# Fitting an antibody to an SgcJ/EcaC family oxidoreductase

This site on an SgcJ/EcaC family oxidoreductase from Pseudomonadota mixes helix, strand and loop, with charged and hydrophobic groups close together. An antibody Fv must cover the nonpolar surface while compensating polar groups for the water they lose.

Target sequence: MSTPHEDEQAIQTLIAQWARAVSAGDLDGILACYAEDVEAYDAIGRLRFQGLEAYGAHWRECMAYCNNGMVFDVHEPRVRVDGDLAVSYFPVRCGGENDKGKEQVGWMRMSSAYQRLNGQWKIVHEHSSVPFDPMTLKIMEDAAP

Starting Fv: VH: QVQLKESGPGLVAPSQSLSITCTVSGFSLTDQPINWVRQPPGKGLEWLGMIIIIFLRYYNSALKSRLSISKDNSKSQVFLKMNSLHTDDTARYYCARNDDAYMAYWGQGTTLTVSS VL: DIQMTQSPASLSASVGETVTITCRASGNVDDYLAWYQQKQGKSPQLLVYYADELADGVPSRFSGSGSGTQYSLKINSLQPEDFGSYYCQHNIGLTGTFGGGTKLEIK

Folding the sequences together gives this model.
Amino acid sequence: MSTPHEDEQAIQTLIAQWARAVSAGDLDGILACYAEDVEAYDAIGRLRFQGLEAYGAHWRECMAYCNNGMVFDVHEPRVRVDGDLAVSYFPVRCGGENDKGKEQVGWMRMSSAYQRLNGQWKIVHEHSSVPFDPMTLKIMEDAAP
Amino acid sequence: QVQLKESGPGLVAPSQSLSITCTVSGFSLTDQPINWVRQPPGKGLEWLGMIIIIFLRYYNSALKSRLSISKDNSKSQVFLKMNSLHTDDTARYYCARNDDAYMAYWGQGTTLTVSS
Amino acid sequence: DIQMTQSPASLSASVGETVTITCRASGNVDDYLAWYQQKQGKSPQLLVYYADELADGVPSRFSGSGSGTQYSLKINSLQPEDFGSYYCQHNIGLTGTFGGGTKLEIK
């Protein structure tokens, strides 16, 4: 039996591995982090994606049209573990280069749920979003932690 | 009144980089995505990419390794950068704003000639 | 990537005739399809969106139709101002691909 501290470290490691795979455009590495029956609420596309086939197709489509300048950094992930279930929540610093080749970033936020399946932690639910201003109905591109 | 205007270098040598600016007026760049489209002389339209917000950028898959689209909301400007130019990149370059999902507003375009 | 095959590549017609231009997608575009008109020396202009909706100011002699992978633009009773080039475009899946274009010339 792993301890809660060991489990928290395992989740932090999974988050870091996932973020590196996203930054590198490593689709196989991204998808390896999810359970087969993952349910995802992405910031774009559909209301929800059910199962790794559907969410994997969504990831593949999004990654096919991105270029090498993508920034994707997890900021101070919070993790809470209870037995075989865990949750995490964190802002993500994301963006690309501006016209001068310097970093141009904004912020989104993510919450994820994890389950220990066959001795391994997997993402079973993922929720990402960007806040919008209800008075203007516009995405708040310059919101930051 | 929604207006878009492209400005660029006109003539560039092969292997160098292109930088074109789209200056907009009559709307905020936070309202709708901005697209880039090009048209080689005597040929059809080719979608190059779009920027929605500063961290949502999409590119024509065949060209994505050479393209970068960015914007400055405070200056009302969208930028197209293309590296490693070929003579085949000679074209008229347009920026266009969506209305919903469709490009309803177009700039007049600016011509780029890639020639030694 | 979904490819768009537009036909014919060129077409000659007289004022008053009716013409149809077709666009075939390599996969279902689910009515996310637009038609653009480009007169010589001018920027493209949106004619039809969502397969069959006319953009503001477009005369009713234009109509779009189709579904799935097969779409058409019909121009009834051609006028002198209708000659030029026509392009279809899908925008499903966060990208846009244009058809190859149809040049409509006066006979």
């Amino acid at each position: 039996m792993s301890t809660p501290h060991e489990d928290e470290q395992a989740i932090q490691t999974l988050i870091a591995q996932w973020a590196r795979a996203v930054s590198a455009g490593d689709l196989d590495g991204i998808l390896a982090c999810y359970a087969e029956d993952v349910e995802a609420y992405d910031a774009i596309g559909r209301l929800r994606f059910q199962g790794l086939e559907a969410y994997g197709a969504h990831w593949r489509e999004c990654m096919a049209y991105c270029n090498n300048g993508m920034v994707f950094d997890v900021h101070e992930p919070r993790v809470r573990v209870d037995g075989d279930l865990a949750v995490s929540y964190f802002p993500v610093r994301c963006g690309g280069e501006n016209d001068k080749g310097k970093e141009q970033v904004g912020w989104m936020r993510m919450s994820s749920a994890y389950q220990r399946l066959n001795g391994q932690w997997k993402i079973v639910h993922e929720h990402s979003s960007v806040p919008f201003d209800p008075m203007t109905l516009k995405i708040m591109e310059d919101a930051a932690p | 009144q929604v207006q878009l205007k492209e400005s660029g270098p006109g003539l560039v040598a092969p292997s160098q980089s292109l930088s074109i600016t789209c200056t907009v007026s009559g709307f905020s760049l936070t309202d709708q995505p901005i697209n880039w489209v090009r048209q080689p002389p005597g040929k059809g339209l080719e979608w190059l990419g779009m920027i929605i917000i500063i961290f949502l950028r999409y590119y024509n898959s065949a060209l994505k390794s050479r393209l970068s689209i960015s914007k400055d909301n405070s200056k009302s400007q969208v930028f197209l950068k293309m590296n490693s130019l070929h003579t085949d990149d000679t074209a008229r370059y347009y920026c266009a704003r969506n209305d919903d999902a469709y490009m309803a507003y177009w700039g007049q375009g600016t011509t780029l000639t890639v020639s030694s | 990537d979904i490819q768009m095959t537009q036909s014919p590549a060129s077409l000659s017609a007289s004022v008053g005739e009716t013409v149809t231009i077709t666009c075939r997608a390599s996969g279902n575009v689910d009515d996310y399809l637009a038609w653009y008109q480009q007169k010589q020396g001018k920027s493209p202009q949106l004619l039809v969106y969502y397969a069959d909706e006319l953009a503001d100011g477009v005369p009713s002699r234009f109509s779009g139709s189709g579904s799935g992978t097969q779409y058409s633009l019909k121009i009834n009773s051609l006028q002198p101002e209708d000659f030029g080039s026509y392009y279809c475009q899908h925008n499903i899946g966060l990208t846009g691909t244009f058809g190859g274009g149809t040049k409509l010339e006066i006979k």

All structures and binding effects here are model predictions, and experiments might disagree. Numbering is sequential along each chain. Antibody residues are labelled heavy or light, and their contact partners belong to the target. Each candidate is built on and compared with the reference, the best design so far.

## Light Ile92 to Glu and light Leu94 to Phe

In CDR-L3, light Ile92 has no steady contact, while light Leu94 grazes target Ile44, Glu61 and Cys62. Computed binding goes down sharply, and no reliable complex emerges. Added charge or bulk could be responsible.

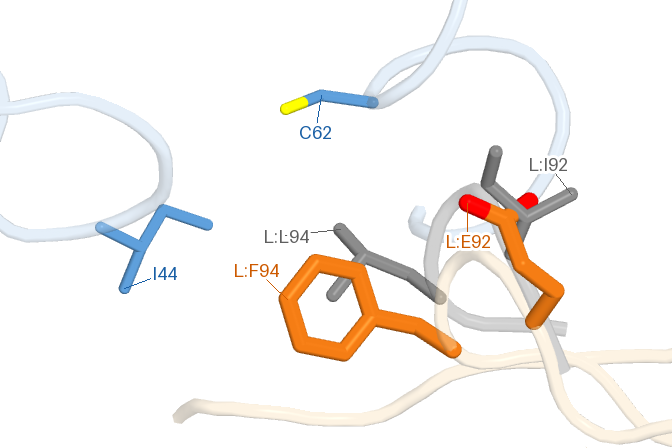
Light Ile92 to Glu and Leu94 to Phe near target Ile44 and Cys62, with old side chains gray, new ones orange and target residues blue. Dashes in these pictures mark polar contacts in a single prediction; the text goes by what most predictions agree on, which may be fewer bonds.

## Heavy Tyr59 to Phe and light Thr95 to Gly

Heavy Tyr59 in CDR-H2 shares a backbone hydrogen bond with Tyr65 and rests against Asn67. Light Thr95 lies against Tyr65. Predicted binding is stronger, and this candidate becomes the reference.

Heavy Phe59 keeps both contacts, so the hydroxyl appears dispensable. Light Gly95 only brushes Tyr65, heavy Lys64 reaches Asn67, and heavy Arg57 loses its hydrogen bonds. These shifts do not clearly explain the gain.

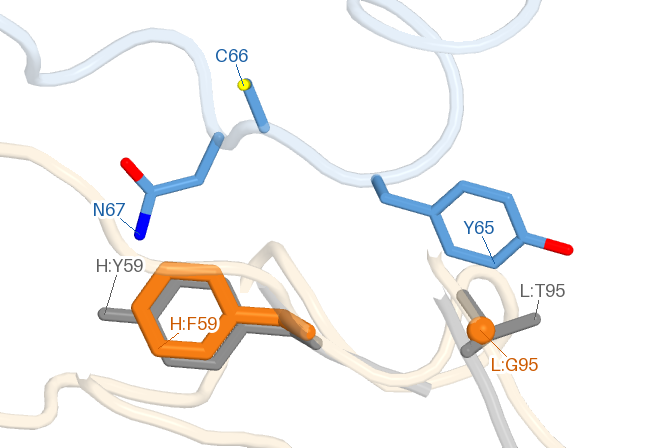
Heavy Tyr59 to Phe and light Thr95 to Gly beside target Tyr65, Cys66 and Asn67.

## Heavy Asp31 to Tyr and light Gly95 to Asp

Heavy Asp31 in CDR-H1 forms a salt bridge with Lys138, and light Gly95 skims Tyr65. The result is a large predicted loss, with no dependable pose. Tyrosine cannot preserve the ion pair, and the new aspartate may be poorly accommodated.

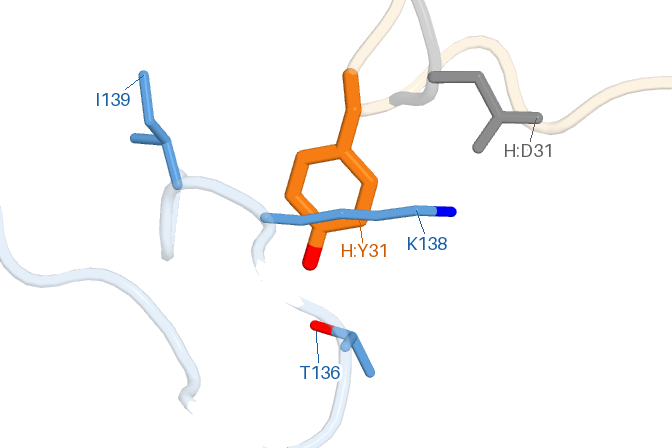
Heavy Asp31 to Tyr, overlaid on the earlier pose, with target Thr136, Lys138 and Ile139.

## Heavy Phe55 to Gly and heavy Ala104 to Gly

Heavy Phe55 covers Cys94, Gly106 and Val130, whereas heavy Ala104 in CDR-H3 has no lasting contact. Predicted binding is much weaker, and the placement is uncertain. Removing the ring probably leaves this patch uncovered, and glycines may loosen both loops.

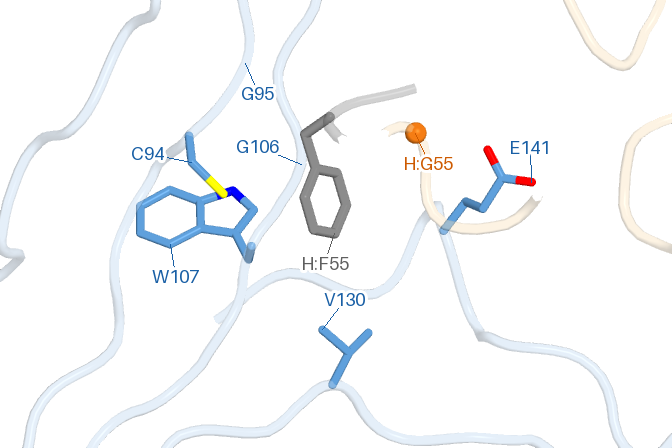
Heavy Phe55 to Gly, overlaid on the earlier pose, with target Cys94, Gly106 and Val130.

## Heavy Phe55 to Ile and heavy Arg57 to Asn

Heavy Phe55 occupies that same patch, and heavy Arg57 lightly touches Tyr65, Cys66 and Gly95 through Glu97. The pair is expected to reduce affinity. Heavy Ile55 retains Cys94 and Gly106 but misses Val130, while heavy Asn57 only grazes Tyr65. Shorter reach at either position may be the cost.

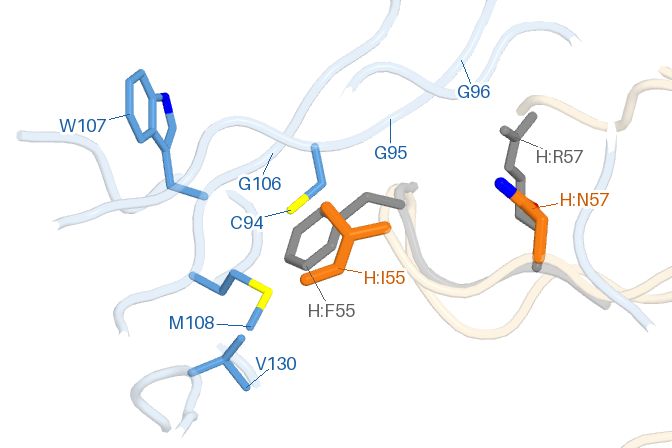
Heavy Phe55 to Ile and Arg57 to Asn near target Cys94, Gly96, Gly106 and Val130.

## Light Gly93 to Gln and light Gly95 to Leu

These glycines make glancing contact with Glu61 and Tyr65, respectively. Computed binding falls steeply. Light Leu95 now presses on Tyr65, but the intervening light Leu94 loses its packing against Glu61 and Cys62 and its backbone hydrogen bond to Glu61. The added side chains may displace the loop.

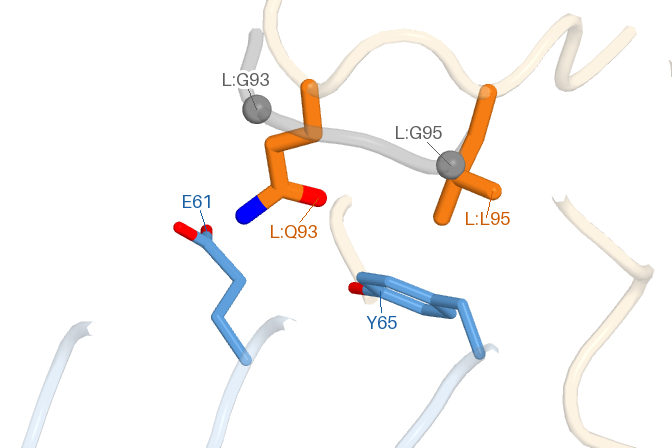
Light Gly93 to Gln and Gly95 to Leu beside target Glu61 and Tyr65.

## Heavy Phe55 to Asn and light Gly95 to Pro

Heavy Phe55 lies over Cys94, Gly106 and Val130, and light Gly95 sits at the edge of Tyr65. A large predicted loss follows, without a trustworthy pose. Asparagine may be too short for the patch, and proline restricts a backbone that glycine leaves free.

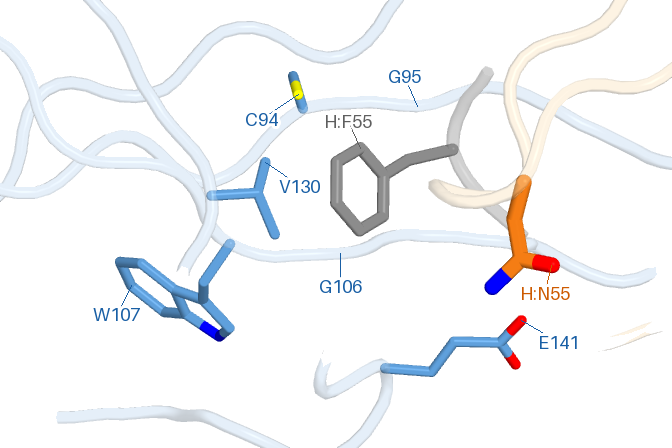
Heavy Phe55 to Asn near target Cys94, Gly106 and Val130.

## Heavy Ser28 to Thr and heavy Ile53 to Leu

Heavy Ser28 brushes Lys138, and heavy Ile53 nestles against Ile139 and Glu141. Predicted binding is weaker. Both replacements keep these contacts, but nearby interactions rearrange, and heavy Thr30 loses a hydrogen bond to Lys138. Altered branching may shift the loops, though the cause is unclear.

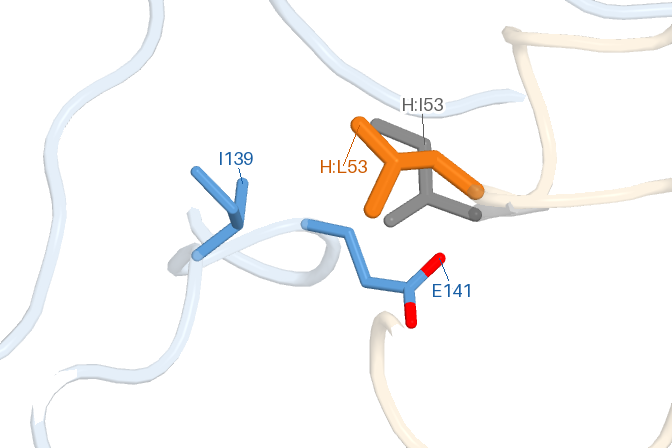
Heavy Ile53 to Leu beside target Ile139 and Glu141.

## Heavy Ile53 to His and heavy Ile54 to Val

Heavy Ile53 contacts Ile139 and Glu141. Heavy Ile54 leans on Gln104 and hydrogen-bonds to Glu141 through its backbone. These mutations are expected to reduce affinity greatly, and no convincing complex forms. A polar ring beside a shortened side chain may spoil the fit of CDR-H2.

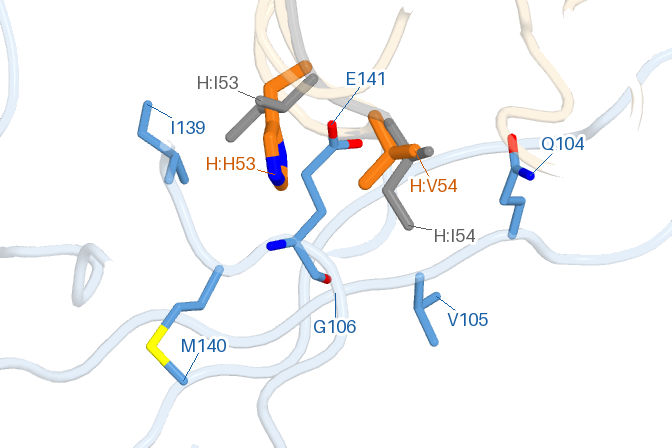
Heavy Ile53 to His and Ile54 to Val, overlaid on the earlier pose, with target Gln104, Ile139 and Glu141.

## Heavy Asp31 to Asn and heavy Tyr58 to Phe

Heavy Asp31 pairs with Lys138, and heavy Tyr58 lies against Tyr65 and Cys66. Computed binding goes up, making this the new reference.

Heavy Asn31 gives up the salt bridge but packs against Lys138 and Ile139, and hydrogen-bonds to the Ile139 backbone and to Glu141. Unlike a carboxylate, an amide donates hydrogen bonds and does not repel glutamate, which plausibly helps. Heavy Phe58 keeps only Tyr65, and its contribution cannot be separated.

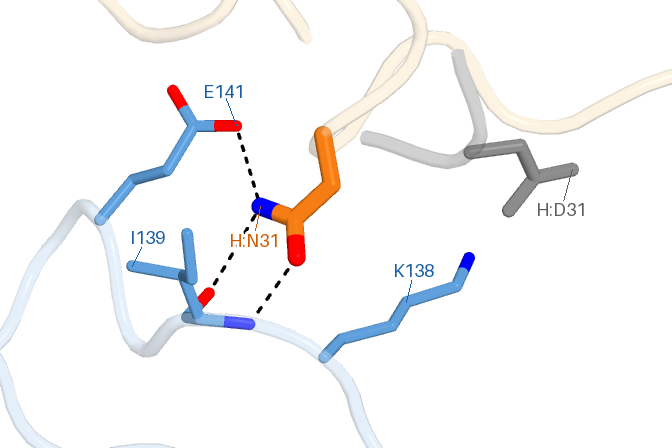
Heavy Asp31 to Asn, with the old binder overlaid on the new pose, near target Lys138, Ile139 and Glu141.

## Heavy Phe55 to Ile and heavy Phe59 to Gln

Heavy Phe55 covers Cys94, Gly106 and Val130, while heavy Phe59 engages Tyr65 and Asn67. Predicted binding is essentially unchanged, so the reference stays.

The Val130 and Asn67 contacts go, but the backbone bond to Tyr65 survives, and heavy Arg57 gains backbone partners at Glu97 and Gln104, perhaps compensating. This hints that heavy Asn57 contributed to the earlier loss with heavy Ile55.

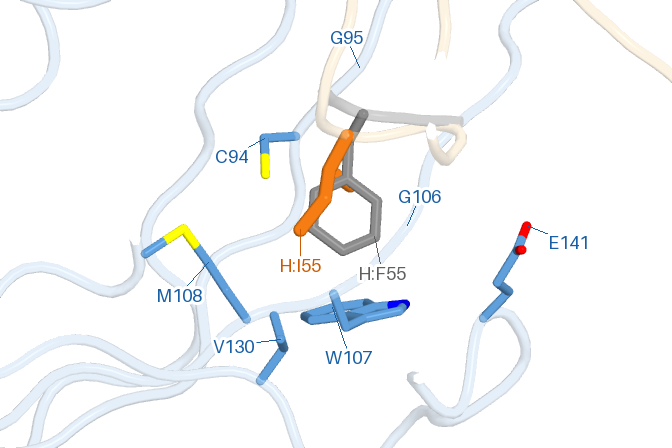
Heavy Phe55 to Ile near target Cys94, Gly106 and Val130.

## Heavy Arg57 to Tyr and light Leu94 to Met

Heavy Arg57 makes only faint contacts, including Gly95 through Glu97. Light Leu94 packs against Glu61, Cys62 and Tyr65, with a backbone bond to Glu61. The candidate shows a predicted loss.

Heavy Tyr57 hydrogen-bonds to the Gly95 and Gly96 backbone. Light Met94 reaches Ile44 but loses Tyr65 and the Glu61 bond, which may outweigh those additions.

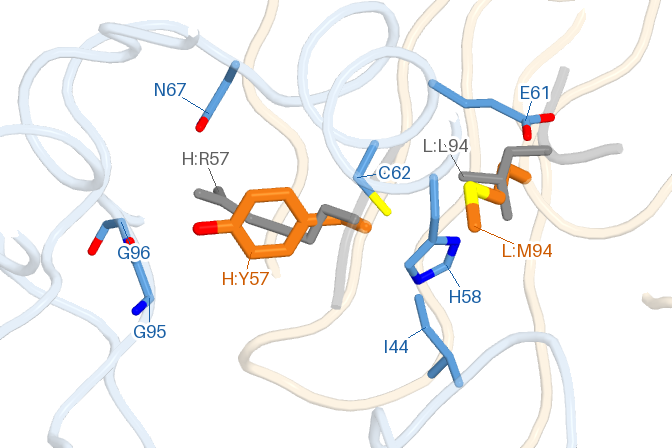
Heavy Arg57 to Tyr and light Leu94 to Met near target Ile44, Glu61, Cys62, Gly95 and Gly96.

## Heavy Phe55 to Gln and heavy Phe58 to Leu

Heavy Phe55 rests on Cys94, Gly106 and Val130, and heavy Phe58 on Tyr65. This pair brings a predicted gain and becomes the reference.

Heavy Gln55 loses Val130 but still covers Cys94 and Gly106, and adds hydrogen bonds to the backbone of Trp107 and Glu141. Its methylenes can pack while its amide reaches polar groups that a phenyl ring cannot satisfy. Heavy Leu58 keeps Tyr65, and heavy Arg57 bonds to the Glu97 and Gln104 backbone. Any of these may contribute.

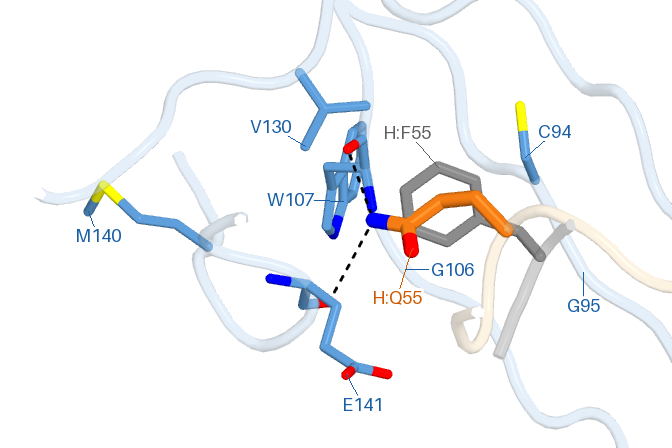
Heavy Phe55 to Gln among target Cys94, Gly106, Trp107, Val130 and Glu141.

## Heavy Gln55 to Ser and heavy Arg57 to Asn

Heavy Gln55 bonds to Trp107 and Glu141, and heavy Arg57 to Glu97 and Gln104. Predicted binding is far weaker. Heavy Ser55 still touches Cys94 and Gly106, but all these hydrogen bonds disappear. Polarity apparently does little here without sufficient length.

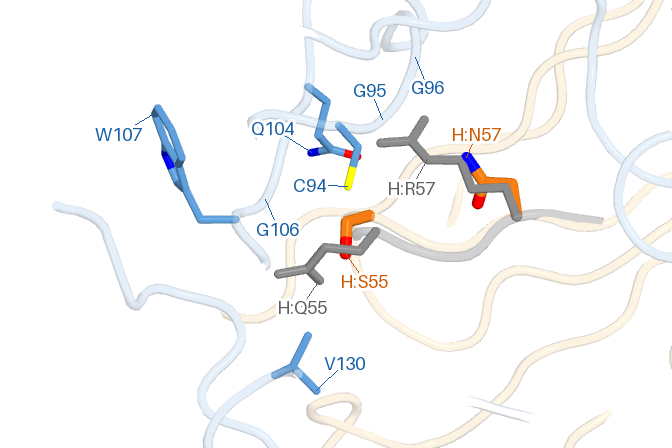
Heavy Gln55 to Ser and Arg57 to Asn near target Cys94, Gln104, Gly106 and Trp107.

## Heavy Asn31 to Gln and light Gly95 to Trp

Heavy Asn31 links Lys138, Ile139 and Glu141, while light Gly95 scarcely meets Tyr65. Computed binding drops markedly. Heavy Gln31 keeps the Ile139 bond but loses Glu141. Light Trp95 gains contacts with Glu61 and Tyr65, yet CDR-H2 packing shifts, suggesting a disturbed overall fit.

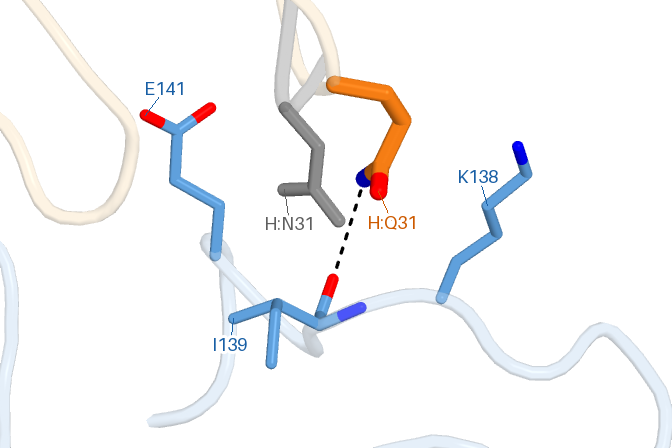
Heavy Asn31 to Gln beside target Lys138, Ile139 and Glu141.

## Heavy Asn31 to Gln and heavy Arg57 to Thr

Heavy Asn31 hydrogen-bonds to Ile139 and Glu141, and heavy Arg57 to Glu97 and Gln104. The predicted loss is large, and the pose is unresolved. Lengthening one side chain and shortening the other may break both networks.

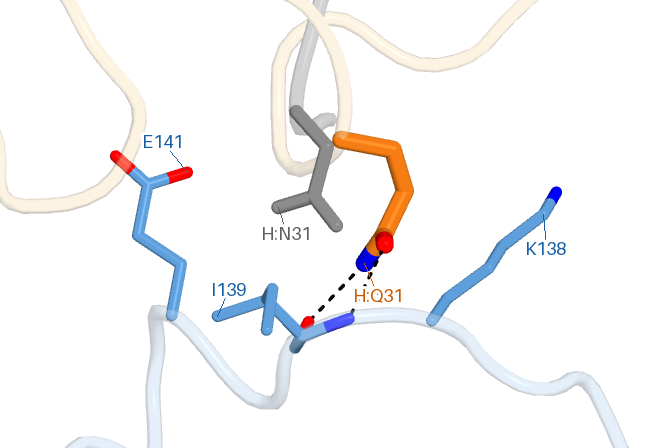
Heavy Asn31 to Gln near target Lys138, Ile139 and Glu141.

## Heavy Thr30 to Asn and heavy Asn31 to Asp

Heavy Thr30 rests against Glu141, beside the bonds from heavy Asn31 to Ile139 and Glu141. The mutations are expected to reduce affinity substantially. Heavy Asn30 keeps its contact, while heavy Asp31 restores the Lys138 salt bridge but forfeits those bonds. The amide's network appears more valuable than the ion pair.

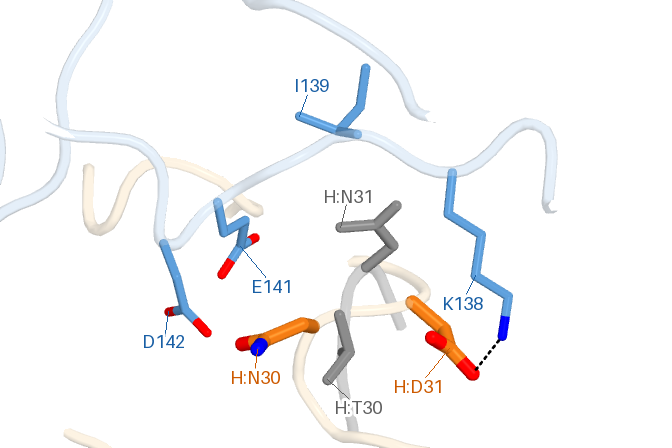
Heavy Thr30 to Asn and Asn31 to Asp near target Lys138, Ile139, Glu141 and Asp142.

## What this target wants from a binder

The best design carries heavy Asp31 to Asn, Phe55 to Gln, Tyr58 to Leu and Tyr59 to Phe, plus light Thr95 to Gly. Its predicted binding is much stronger than the starting design's, with a confidently modelled interface.

Final Fv: VH: QVQLKESGPGLVAPSQSLSITCTVSGFSLTNQPINWVRQPPGKGLEWLGMIIIIQLRLFNSALKSRLSISKDNSKSQVFLKMNSLHTDDTARYYCARNDDAYMAYWGQGTTLTVSS VL: DIQMTQSPASLSASVGETVTITCRASGNVDDYLAWYQQKQGKSPQLLVYYADELADGVPSRFSGSGSGTQYSLKINSLQPEDFGSYYCQHNIGLGGTFGGGTKLEIK

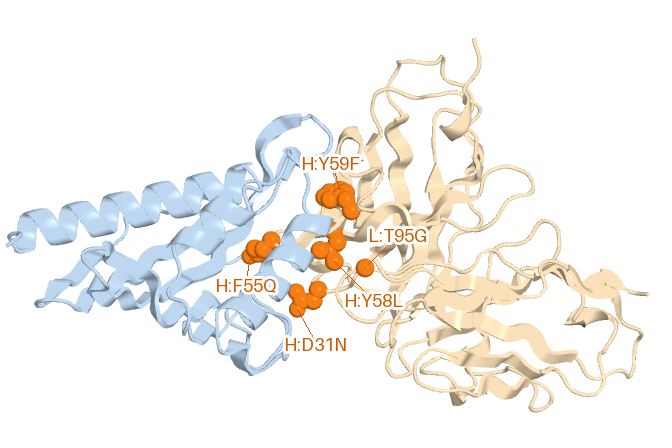
The final complex, with the target pale blue, the binder pale orange and side chains that differ from the start as orange spheres.

The predictions favor hydrogen bonding at the right reach around target Ile139, Glu141 and the neighboring strands: a short amide at heavy 31, a longer one at heavy 55, and arginine at heavy 57. Heavy Ile53 and Ile54 supply adjacent packing.

Around target Glu61 and Tyr65, they favor leucine at light 94, glycine at light 95 and hydrophobic side chains at heavy 58 and 59, neither needing a hydroxyl. The framework also participates, through heavy Lys64 near Asn67 and a salt bridge from heavy Lys71 to Glu141.

The predictions argue against short side chains at heavy 55 or 57, bulk or proline at light 95, and trading the heavy Asn31 network for a salt bridge. Because every candidate carries two mutations, these preferences for individual positions remain inferences.